An antibody Fv against the toxin HicA

An aspartate flanked by a leucine and a methionine marked the site on the target, the toxin HicA from Eubacteriales. It lay in a loop just beyond a helix, where the chain ran on toward an acidic C-terminal tail. All structures and binding effects described here were predicted by computation, and none was measured.

Target sequence: MSTFIKFLLRLCRGPISNDISFDDMSRFLKSIGCSMRKKSGGSHRHFKHPDYEKTITLMENTAIRRYQINDVRELLEHLDMCPEEEE

Starting Fv: VH: QVQLVQSGGEVKKPGASVKVSCKASGYRYALLDISWVRQAPGQGLEWMGWIDLVRDETKYAQKVQGRVSMTIDTHTSTANMELRSLRSDDTAVYYCAKEQKYYDSSGKRIYEVVWGQGTTVTVSS VL: DVVMTQSPLSLPVTLGQPASISCRSSQSVKPSKIRLGLSWFQQRPGQSPRRLIYKNSNRDSGVPDRFSGSGSGTDFTLKISRVEAEDVGVYYCMQQSQFPFTFGGGTKVEIK

This is the structural model for those sequences.
Amino acid sequence: MSTFIKFLLRLCRGPISNDISFDDMSRFLKSIGCSMRKKSGGSHRHFKHPDYEKTITLMENTAIRRYQINDVRELLEHLDMCPEEEE
Amino acid sequence: QVQLVQSGGEVKKPGASVKVSCKASGYRYALLDISWVRQAPGQGLEWMGWIDLVRDETKYAQKVQGRVSMTIDTHTSTANMELRSLRSDDTAVYYCAKEQKYYDSSGKRIYEVVWGQGTTVTVSS
Amino acid sequence: DVVMTQSPLSLPVTLGQPASISCRSSQSVKPSKIRLGLSWFQQRPGQSPRRLIYKNSNRDSGVPDRFSGSGSGTDFTLKISRVEAEDVGVYYCMQQSQFPFTFGGGTKVEIK
């Protein structure tokens, strides 16, 4: 199972963790088609996907927070990248 | 909009192998699963198999079990189907097909299937 | 393997009239969250197949509402309420409930 697939599944299904780095998340978001924008005067980084109306905002050099993971999960569900499970 | 573009047609001798590629283009995210279907001349559709990287599942039709390998390279969004030990009854058009599910502008979940254009494989002595 | 049997094999139709294609499975075919159950496909001459119906009765996007699917368990029907010239082709049912997925043998629709 590739590193990309393992990371994807972690975002889609797992308990929300607090050990995902900005660099790992940034690399993942770019790999699925997001572009990054930097606004002046801060550590904020804005990720935009052409097929999604909301912007994902992360903080450079910090661990990814729970609400940010939920924001990314919502994007992934919108893109149909999270597998459904039999209940 | 996603399109599936397949490799060109091939002529092979019995006993040889063929690899058919299927590249997703216009792509928003990695290709993670795909199905393969073939159709012999004048015949119906035959499901060959399916690979799903997320579920770590690969399933093949009984008729080709042991002779077929299906892979996906997520970096290039390219699926490959290799059929070995070719026989004359493997002569067919080979299709890749990808089920898509997405939300439209109104938030409704939409289902569709994208098909490749088909790859003709001819096995003759 | 689940055997899918279609009838009729050939269906000559008059433009503007209804048409009905039957599909019977050797085992129960049920949709679920991860399995589509019974699907119907159209293949026009010289083209790749096109899905019309999934999960027994849902139309794919862009499929005209003259196409409808019905049935459950082992008996399924595709109906065309008013046949148009563009509906010429071969129609296949397919079960996507159990591996290996299997197609029916096809029904050729022709205009009289």

Numbering runs sequentially along each chain shown and follows no antibody scheme. Antibody residues are labelled heavy or light, and residues with neither label belong to the target.

In the starting model, heavy Val54 of CDR-H2 rested against Leu9 and Pro83, and heavy Arg55 hydrogen-bonded to the backbone of Glu84. From CDR-H3, heavy Lys101 lay against Asp80 and heavy Tyr103 against His78. Light Ser32, light Lys33 and light Ile34, all in CDR-L1, met the tail from Glu84 to Glu87. Each variant was made from the best design at that point, called the parent sequence.

Variant 1. Heavy R28S and heavy K101R, made together, were expected to enhance affinity. In CDR-H1, heavy Arg28 had only grazed Ile32 and Gly33, whereas the serine formed a main-chain hydrogen bond with Gly33 and another hydrogen bond to Asp51. In CDR-H3, the new arginine kept the lysine's packing against Asp80 and added a salt bridge, a pairing to which its flat guanidinium group is well suited. Either swap could have supplied the gain, and both passed into the parent sequence.

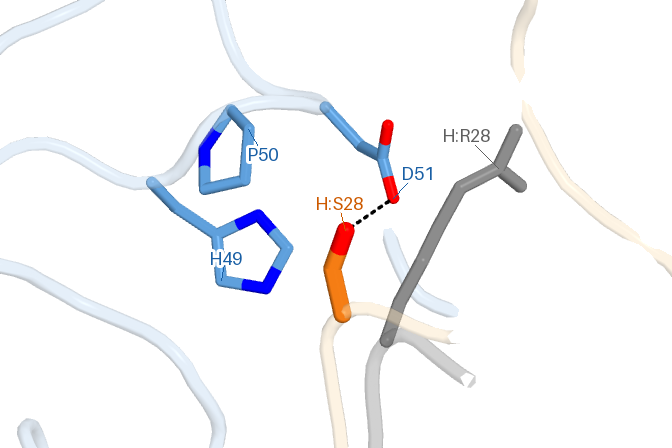
Heavy R28S is shown near target His49, Pro50 and Asp51, with the old side chain gray, the new one orange and the target residues blue. In every panel, a dashed line is a polar contact in that particular model; the text follows the consensus of the predictions, so the two can differ.

Variant 2. Heavy L32N scored far below the parent sequence. This CDR-H1 leucine had made light contact with Phe4, Ile5, Leu8 and Met81, and with asparagine the complex could not be modelled reliably. All of those neighbors are nonpolar, so an amide there probably gave up water without finding hydrogen-bond partners. The leucine was kept.

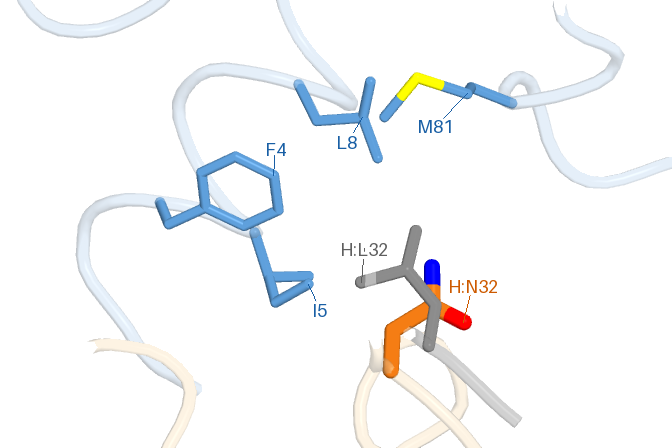
Heavy L32N is shown with target Phe4, Ile5, Leu8 and Met81.

Variant 3. The swap heavy Y29V was expected to reduce affinity sharply. Heavy Tyr29, also in CDR-H1, had packed against Ile32, Leu79 and Met81 while hydrogen-bonding to the Leu79 backbone. The valine variant had no dependable placement on the target and was dropped. A short, branched side chain would presumably neither span that surface nor replace the hydrogen bond.

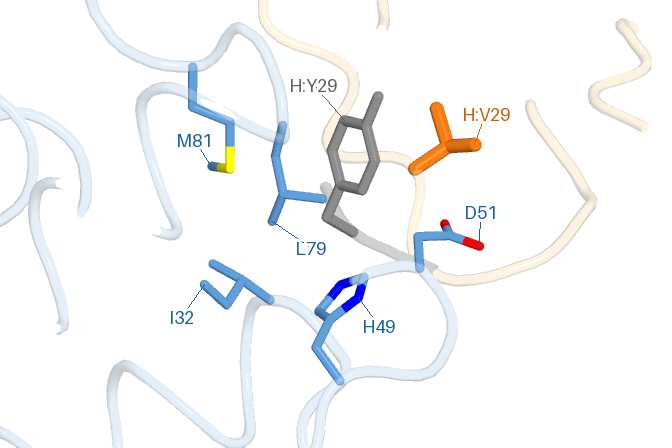
Heavy Y29V appears among target Ile32, His49, Asp51, Leu79 and Met81.

Variant 4. With heavy S28M and heavy R101K, the design scored below the parent sequence. The methionine made no lasting contact, giving up the serine's bonds to Gly33 and Asp51. The restored lysine still lay against Asp80 and made a backbone hydrogen bond to it, but the salt bridge was gone. Both losses were plausible causes, and their shares could not be separated. Neither swap was retained.

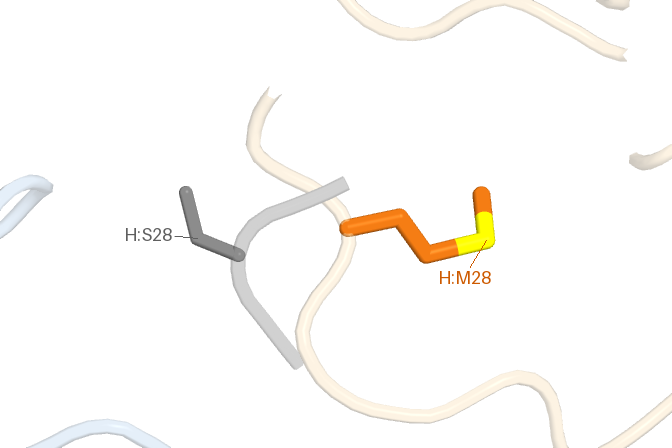
Heavy S28M is shown with the old binder laid onto the new pose and no target residue close enough to draw.

Variant 5. Heavy R55I was expected to reduce affinity. The CDR-H2 arginine had lain along Pro83 and hydrogen-bonded to the Glu84 backbone, while isoleucine merely brushed Pro83. A long side chain with hydrogen-bond donors seemed to suit the start of the acidic tail better than a short hydrocarbon, and the arginine stayed.

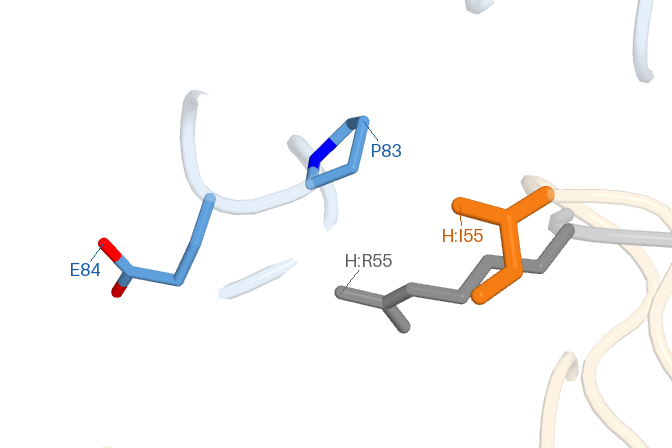
Heavy R55I is drawn beside target Pro83 and Glu84.

Variant 6. Heavy Y29L scored below the parent sequence. The tyrosine's contacts with Ile32, Leu79 and Met81 could not be compared with new ones, because the variant's binding geometry was uncertain. Leucine is hydrophobic and reaches farther than valine, which may explain its milder penalty, but it lacks both the ring and the hydroxyl. It was not carried forward.

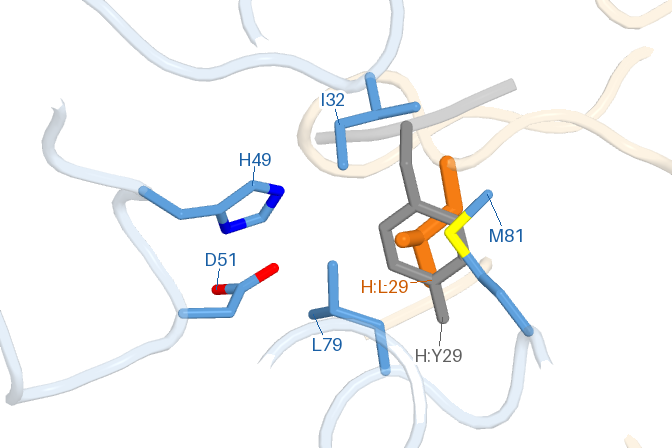
Target Ile32, His49, Asp51, Leu79 and Met81 are drawn around heavy Y29L.

Variant 7. Removing a side chain through heavy S28G was expected to reduce affinity. The serine had bonded to Gly33 and Asp51, and the glycine variant gave no trustworthy model. Glycine can still make main-chain hydrogen bonds, so the missing hydroxyl or a looser CDR-H1 loop was the likelier cause. This single swap suggested that the serine, which was kept, contributed in its own right.

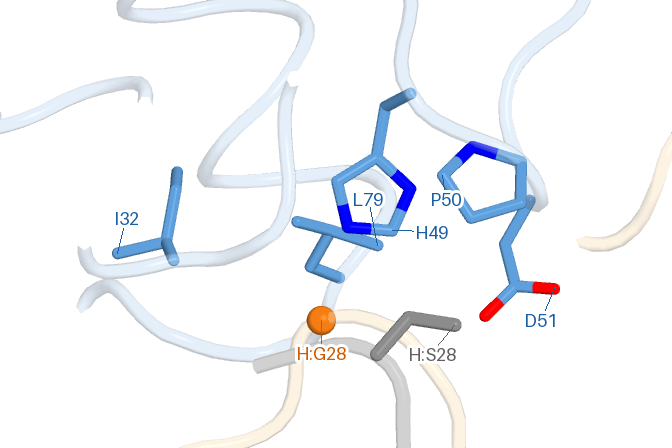
Heavy S28G is shown with target Ile32, His49, Pro50, Asp51 and Leu79.

Variant 8. The design carrying heavy Y29M scored below the parent sequence. No well-defined arrangement emerged to replace the tyrosine's packing and its bond to the Leu79 backbone. Methionine offers length and flexibility, yet it fell short as valine and leucine had. Hydrophobicity alone therefore appeared insufficient, although these swaps did not distinguish the value of the ring from that of the hydroxyl. Tyrosine remained.

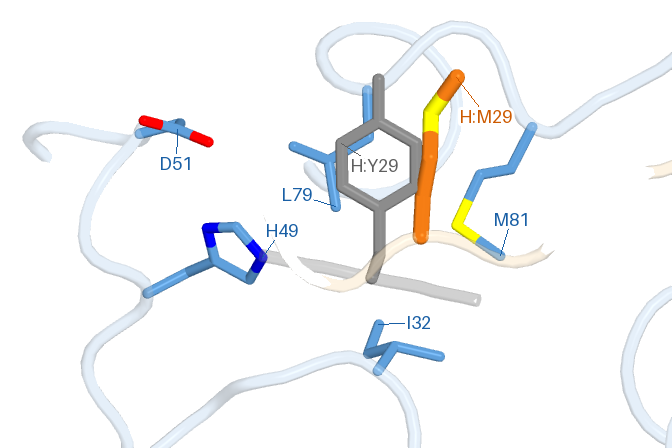
Heavy Y29M appears with target Ile32, His49, Asp51, Leu79 and Met81.

Variant 9. Heavy Y103V scored about level with the parent sequence. Where the CDR-H3 tyrosine had leaned on His78, valine packed against Glu77 and made backbone hydrogen bonds with Glu77 and His78. The antibody shifted on the target. Heavy Tyr27 reached Pro50, heavy Tyr29 exchanged Ile32 and Met81 for Phe4 and Ser31, and heavy Ala30 left Phe4. Gains and losses apparently balanced, which suggested that the ring at heavy position 103 was dispensable. The parent sequence was unchanged.

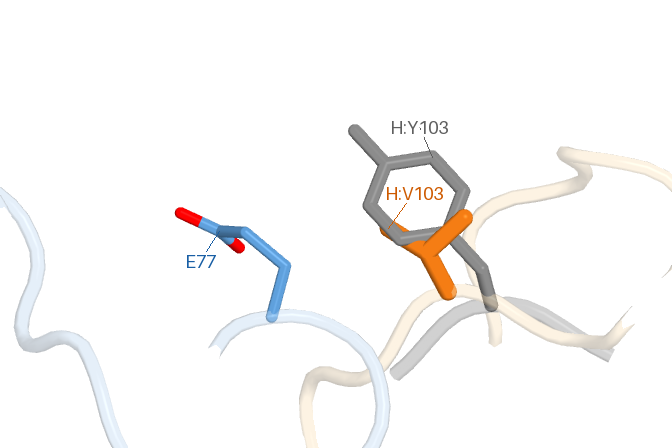
Heavy Y103V is shown beside target Glu77, with the old binder laid onto the new pose.

Variant 10. Together, heavy S28Y and heavy Y103R were expected to reduce affinity. The new tyrosine touched His49 in place of the serine's hydrogen bonds to Gly33 and Asp51. In CDR-H3, packing against His78 gave way to a backbone hydrogen bond from the arginine to the same residue. The result fitted a preference for a small polar residue at heavy position 28, though the arginine could also have been responsible. Both swaps were discarded.

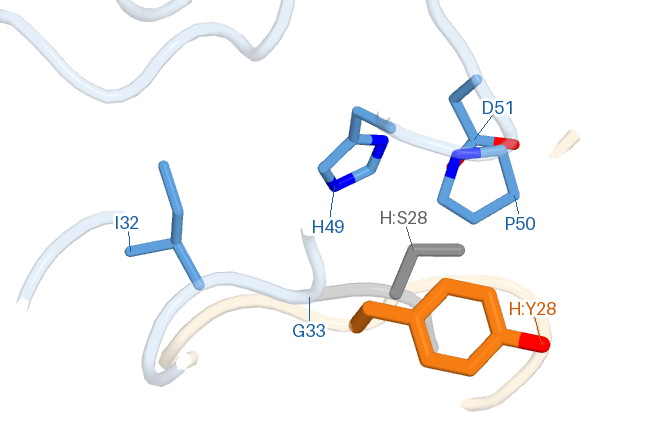
Heavy S28Y is drawn with target Ile32, Gly33, His49, Pro50 and Asp51.

Variant 11. Heavy Y103N scored above the parent sequence and was carried forward. Asparagine replaced the tyrosine's packing on His78 with packing against Glu77 and backbone hydrogen bonds to both residues. Valine had done the same without benefit, so those contacts alone did not explain the gain. The difference may have lain elsewhere in CDR-H3, where heavy Lys98 now formed a salt bridge with Asp80, heavy Tyr102 settled against Asp80, and heavy Arg109 paired with Glu77. These additions seemed to outweigh the departure of heavy Tyr29 from Ile32 and Met81 and of heavy Ala30 from Phe4.

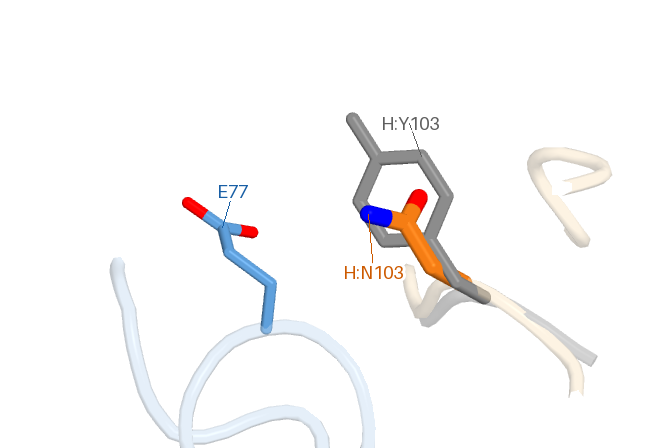
Heavy Y103N appears next to target Glu77, with the old binder superimposed on the new pose.

Variant 12. The CDR-H2 swap heavy V54Y was expected to enhance affinity. Valine had touched Leu9 and Pro83, whereas tyrosine lay against Leu8, Met81 and Pro83 and hydrogen-bonded to the Met81 backbone. Heavy Gln100 also gained packing and a hydrogen bond with Asp80. A ring tipped with a hydroxyl probably suited this spot because it could cover nonpolar side chains while satisfying a main-chain polar group. The swap joined the parent sequence.

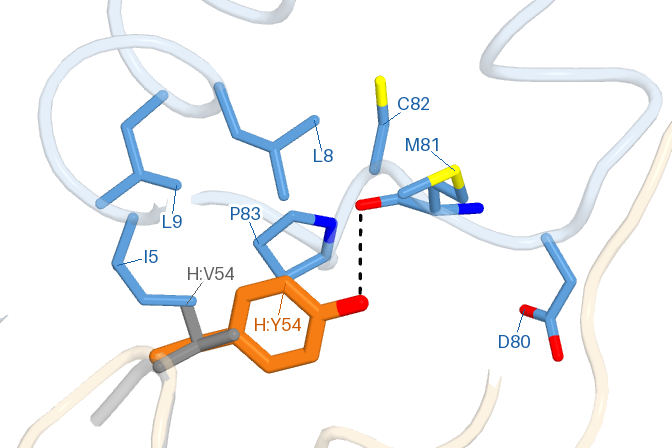
Heavy V54Y is shown among target Ile5, Leu8, Leu9, Asp80, Met81, Cys82 and Pro83.

Variant 13. With heavy Y102V, the design scored far below the parent sequence. The CDR-H3 tyrosine had rested against Asp80, but valine held no stable contact with the target. Heavy Lys98 and heavy Gln100 lost their hold on Asp80 too. A regained salt bridge from heavy Arg101 to Asp80 and a hydrogen bond from heavy Arg109 to the Glu77 backbone did not compensate. The tyrosine, which was retained, likely helped organize the loop around the aspartate.

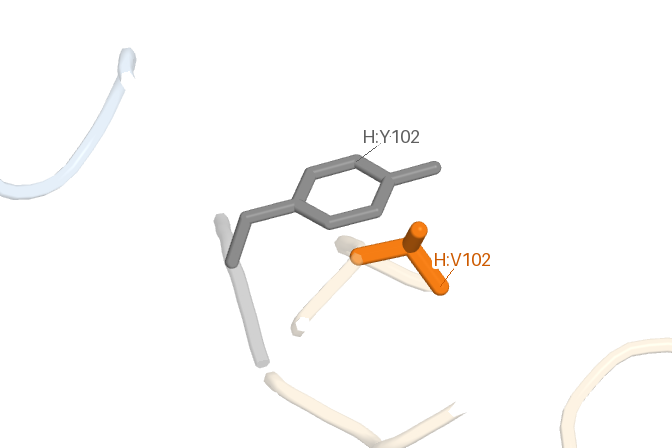
Heavy Y102V is shown with the old binder laid onto the new pose and no target residue near enough to include.

Variant 14. Heavy L53V combined with heavy D104S was expected to reduce affinity greatly. In CDR-H2, valine skimmed Ile5 just as leucine had, and in CDR-H3 serine lost the aspartate's faint contact with His78. These small local changes did not account for so large a drop. Farther away, heavy Tyr27 came off Gly33, His49 and Pro50, while heavy Ala30, heavy Leu32 and heavy Tyr54 gained contacts with Phe4, Leu8 and Leu9, respectively. One or both swaps may have altered how the loops sat, and neither was kept.

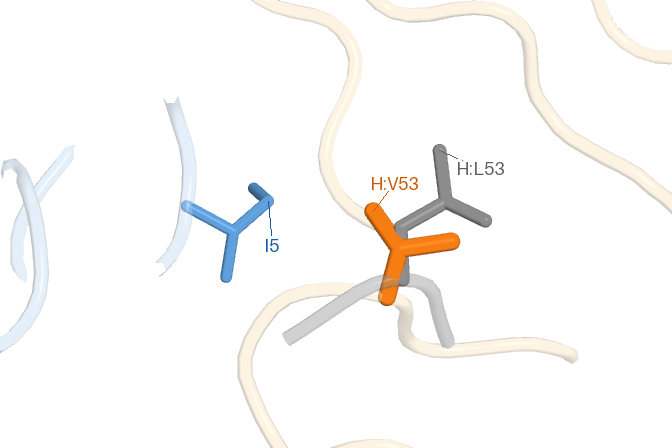
Heavy L53V is drawn beside target Ile5.

Variant 15. Light I34L left predicted affinity essentially unchanged. Both isomers packed against Glu86 from CDR-L1, suggesting that this contact with the tail was indifferent to where the side chain branched. The parent sequence kept isoleucine.

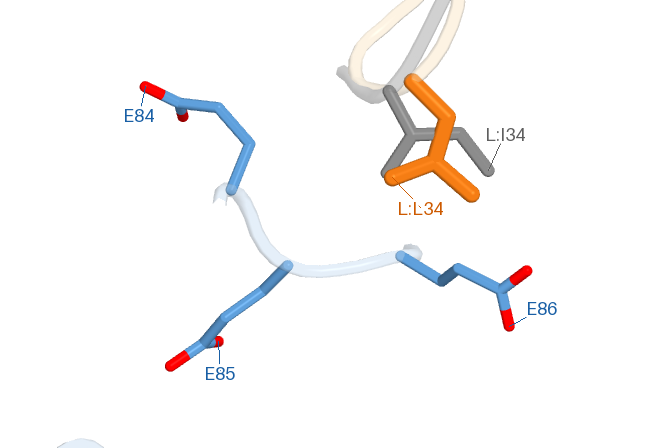
Light I34L appears with target Glu84, Glu85 and Glu86.

Variant 16. The pair heavy N103G and heavy D104A scored far below the parent sequence and was set aside. Glycine lost the asparagine's backbone hydrogen bonds with Glu77 and His78 and only grazed the histidine. Alanine, like the aspartate before it, made marginal contact with His78. Heavy Lys98 and heavy Gln100 also let go of Asp80. Glycine may have loosened CDR-H3, but both variants that replaced heavy Asp104 fell steeply, so that residue may have supported the loop as well. Neither swap was tested alone.

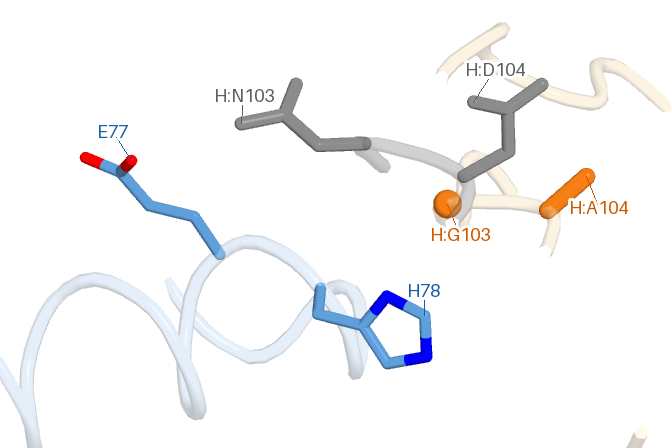
Heavy N103G and heavy D104A are shown with target Euler-free side chains Glu77 and His78.

The best design was variant 12, which carried heavy R28S, V54Y, K101R and Y103N with an unchanged light chain. It scored far above the starting design, and its interface was predicted with confidence.

Final Fv: VH: QVQLVQSGGEVKKPGASVKVSCKASGYSYALLDISWVRQAPGQGLEWMGWIDLYRDETKYAQKVQGRVSMTIDTHTSTANMELRSLRSDDTAVYYCAKEQRYNDSSGKRIYEVVWGQGTTVTVSS VL: DVVMTQSPLSLPVTLGQPASISCRSSQSVKPSKIRLGLSWFQQRPGQSPRRLIYKNSNRDSGVPDRFSGSGSGTDFTLKISRVEAEDVGVYYCMQQSQFPFTFGGGTKVEIK

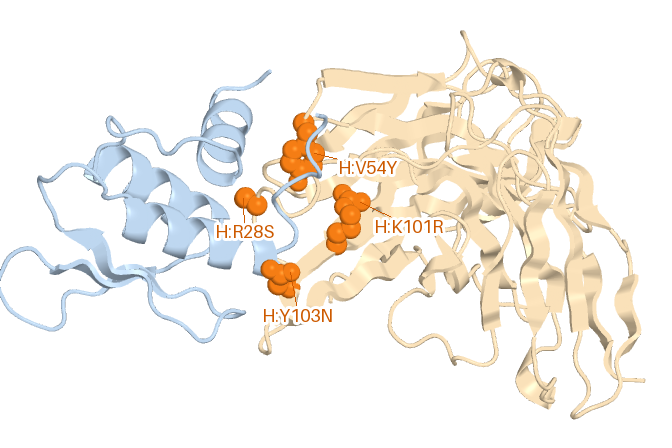
The whole final complex is shown with the target pale blue, the binder pale orange and the side chains that differ from the start as orange spheres.

The predictions favored a CDR-H3 that surrounded Asp80 with complementary partners: a positive charge from heavy Lys98, hydrogen bonds from heavy Gln100 and the backbone of heavy Arg101, and a ring from heavy Tyr102. Beside these, asparagine was the best residue tried at heavy position 103, where the backbone bonded to Glu77 and His78. Basic side chains met the other acids, with heavy Arg109 pairing with Glu77 and Glu84 and light Lys33 with Glu87. Either isoleucine or leucine served at light position 34.

On the target's nonpolar surface, the models preferred tyrosine at heavy position 54, against Leu8, Met81 and Pro83. They also preferred tyrosine at heavy position 29, which ended against Phe4 and Ser31, and leucine at heavy position 32, beside Ile5. Heavy Tyr27 covered Gly33, His49 and Pro50. Heavy Ser28 and heavy Arg55 outscored their replacements, although those comparisons came from an earlier parent sequence. In the final model the serine was not among the main contacts, and the arginine lay near the like-charged Arg13.

The predictions argued against trading heavy Tyr29 or heavy Tyr102 for aliphatic residues, putting a polar amide at heavy position 32, and trimming heavy Asp104 together with heavy Leu53 or heavy Asn103. Several of the largest predicted losses involved residues that hardly touched the target, so sparse contact was a poor sign that a position was free to change.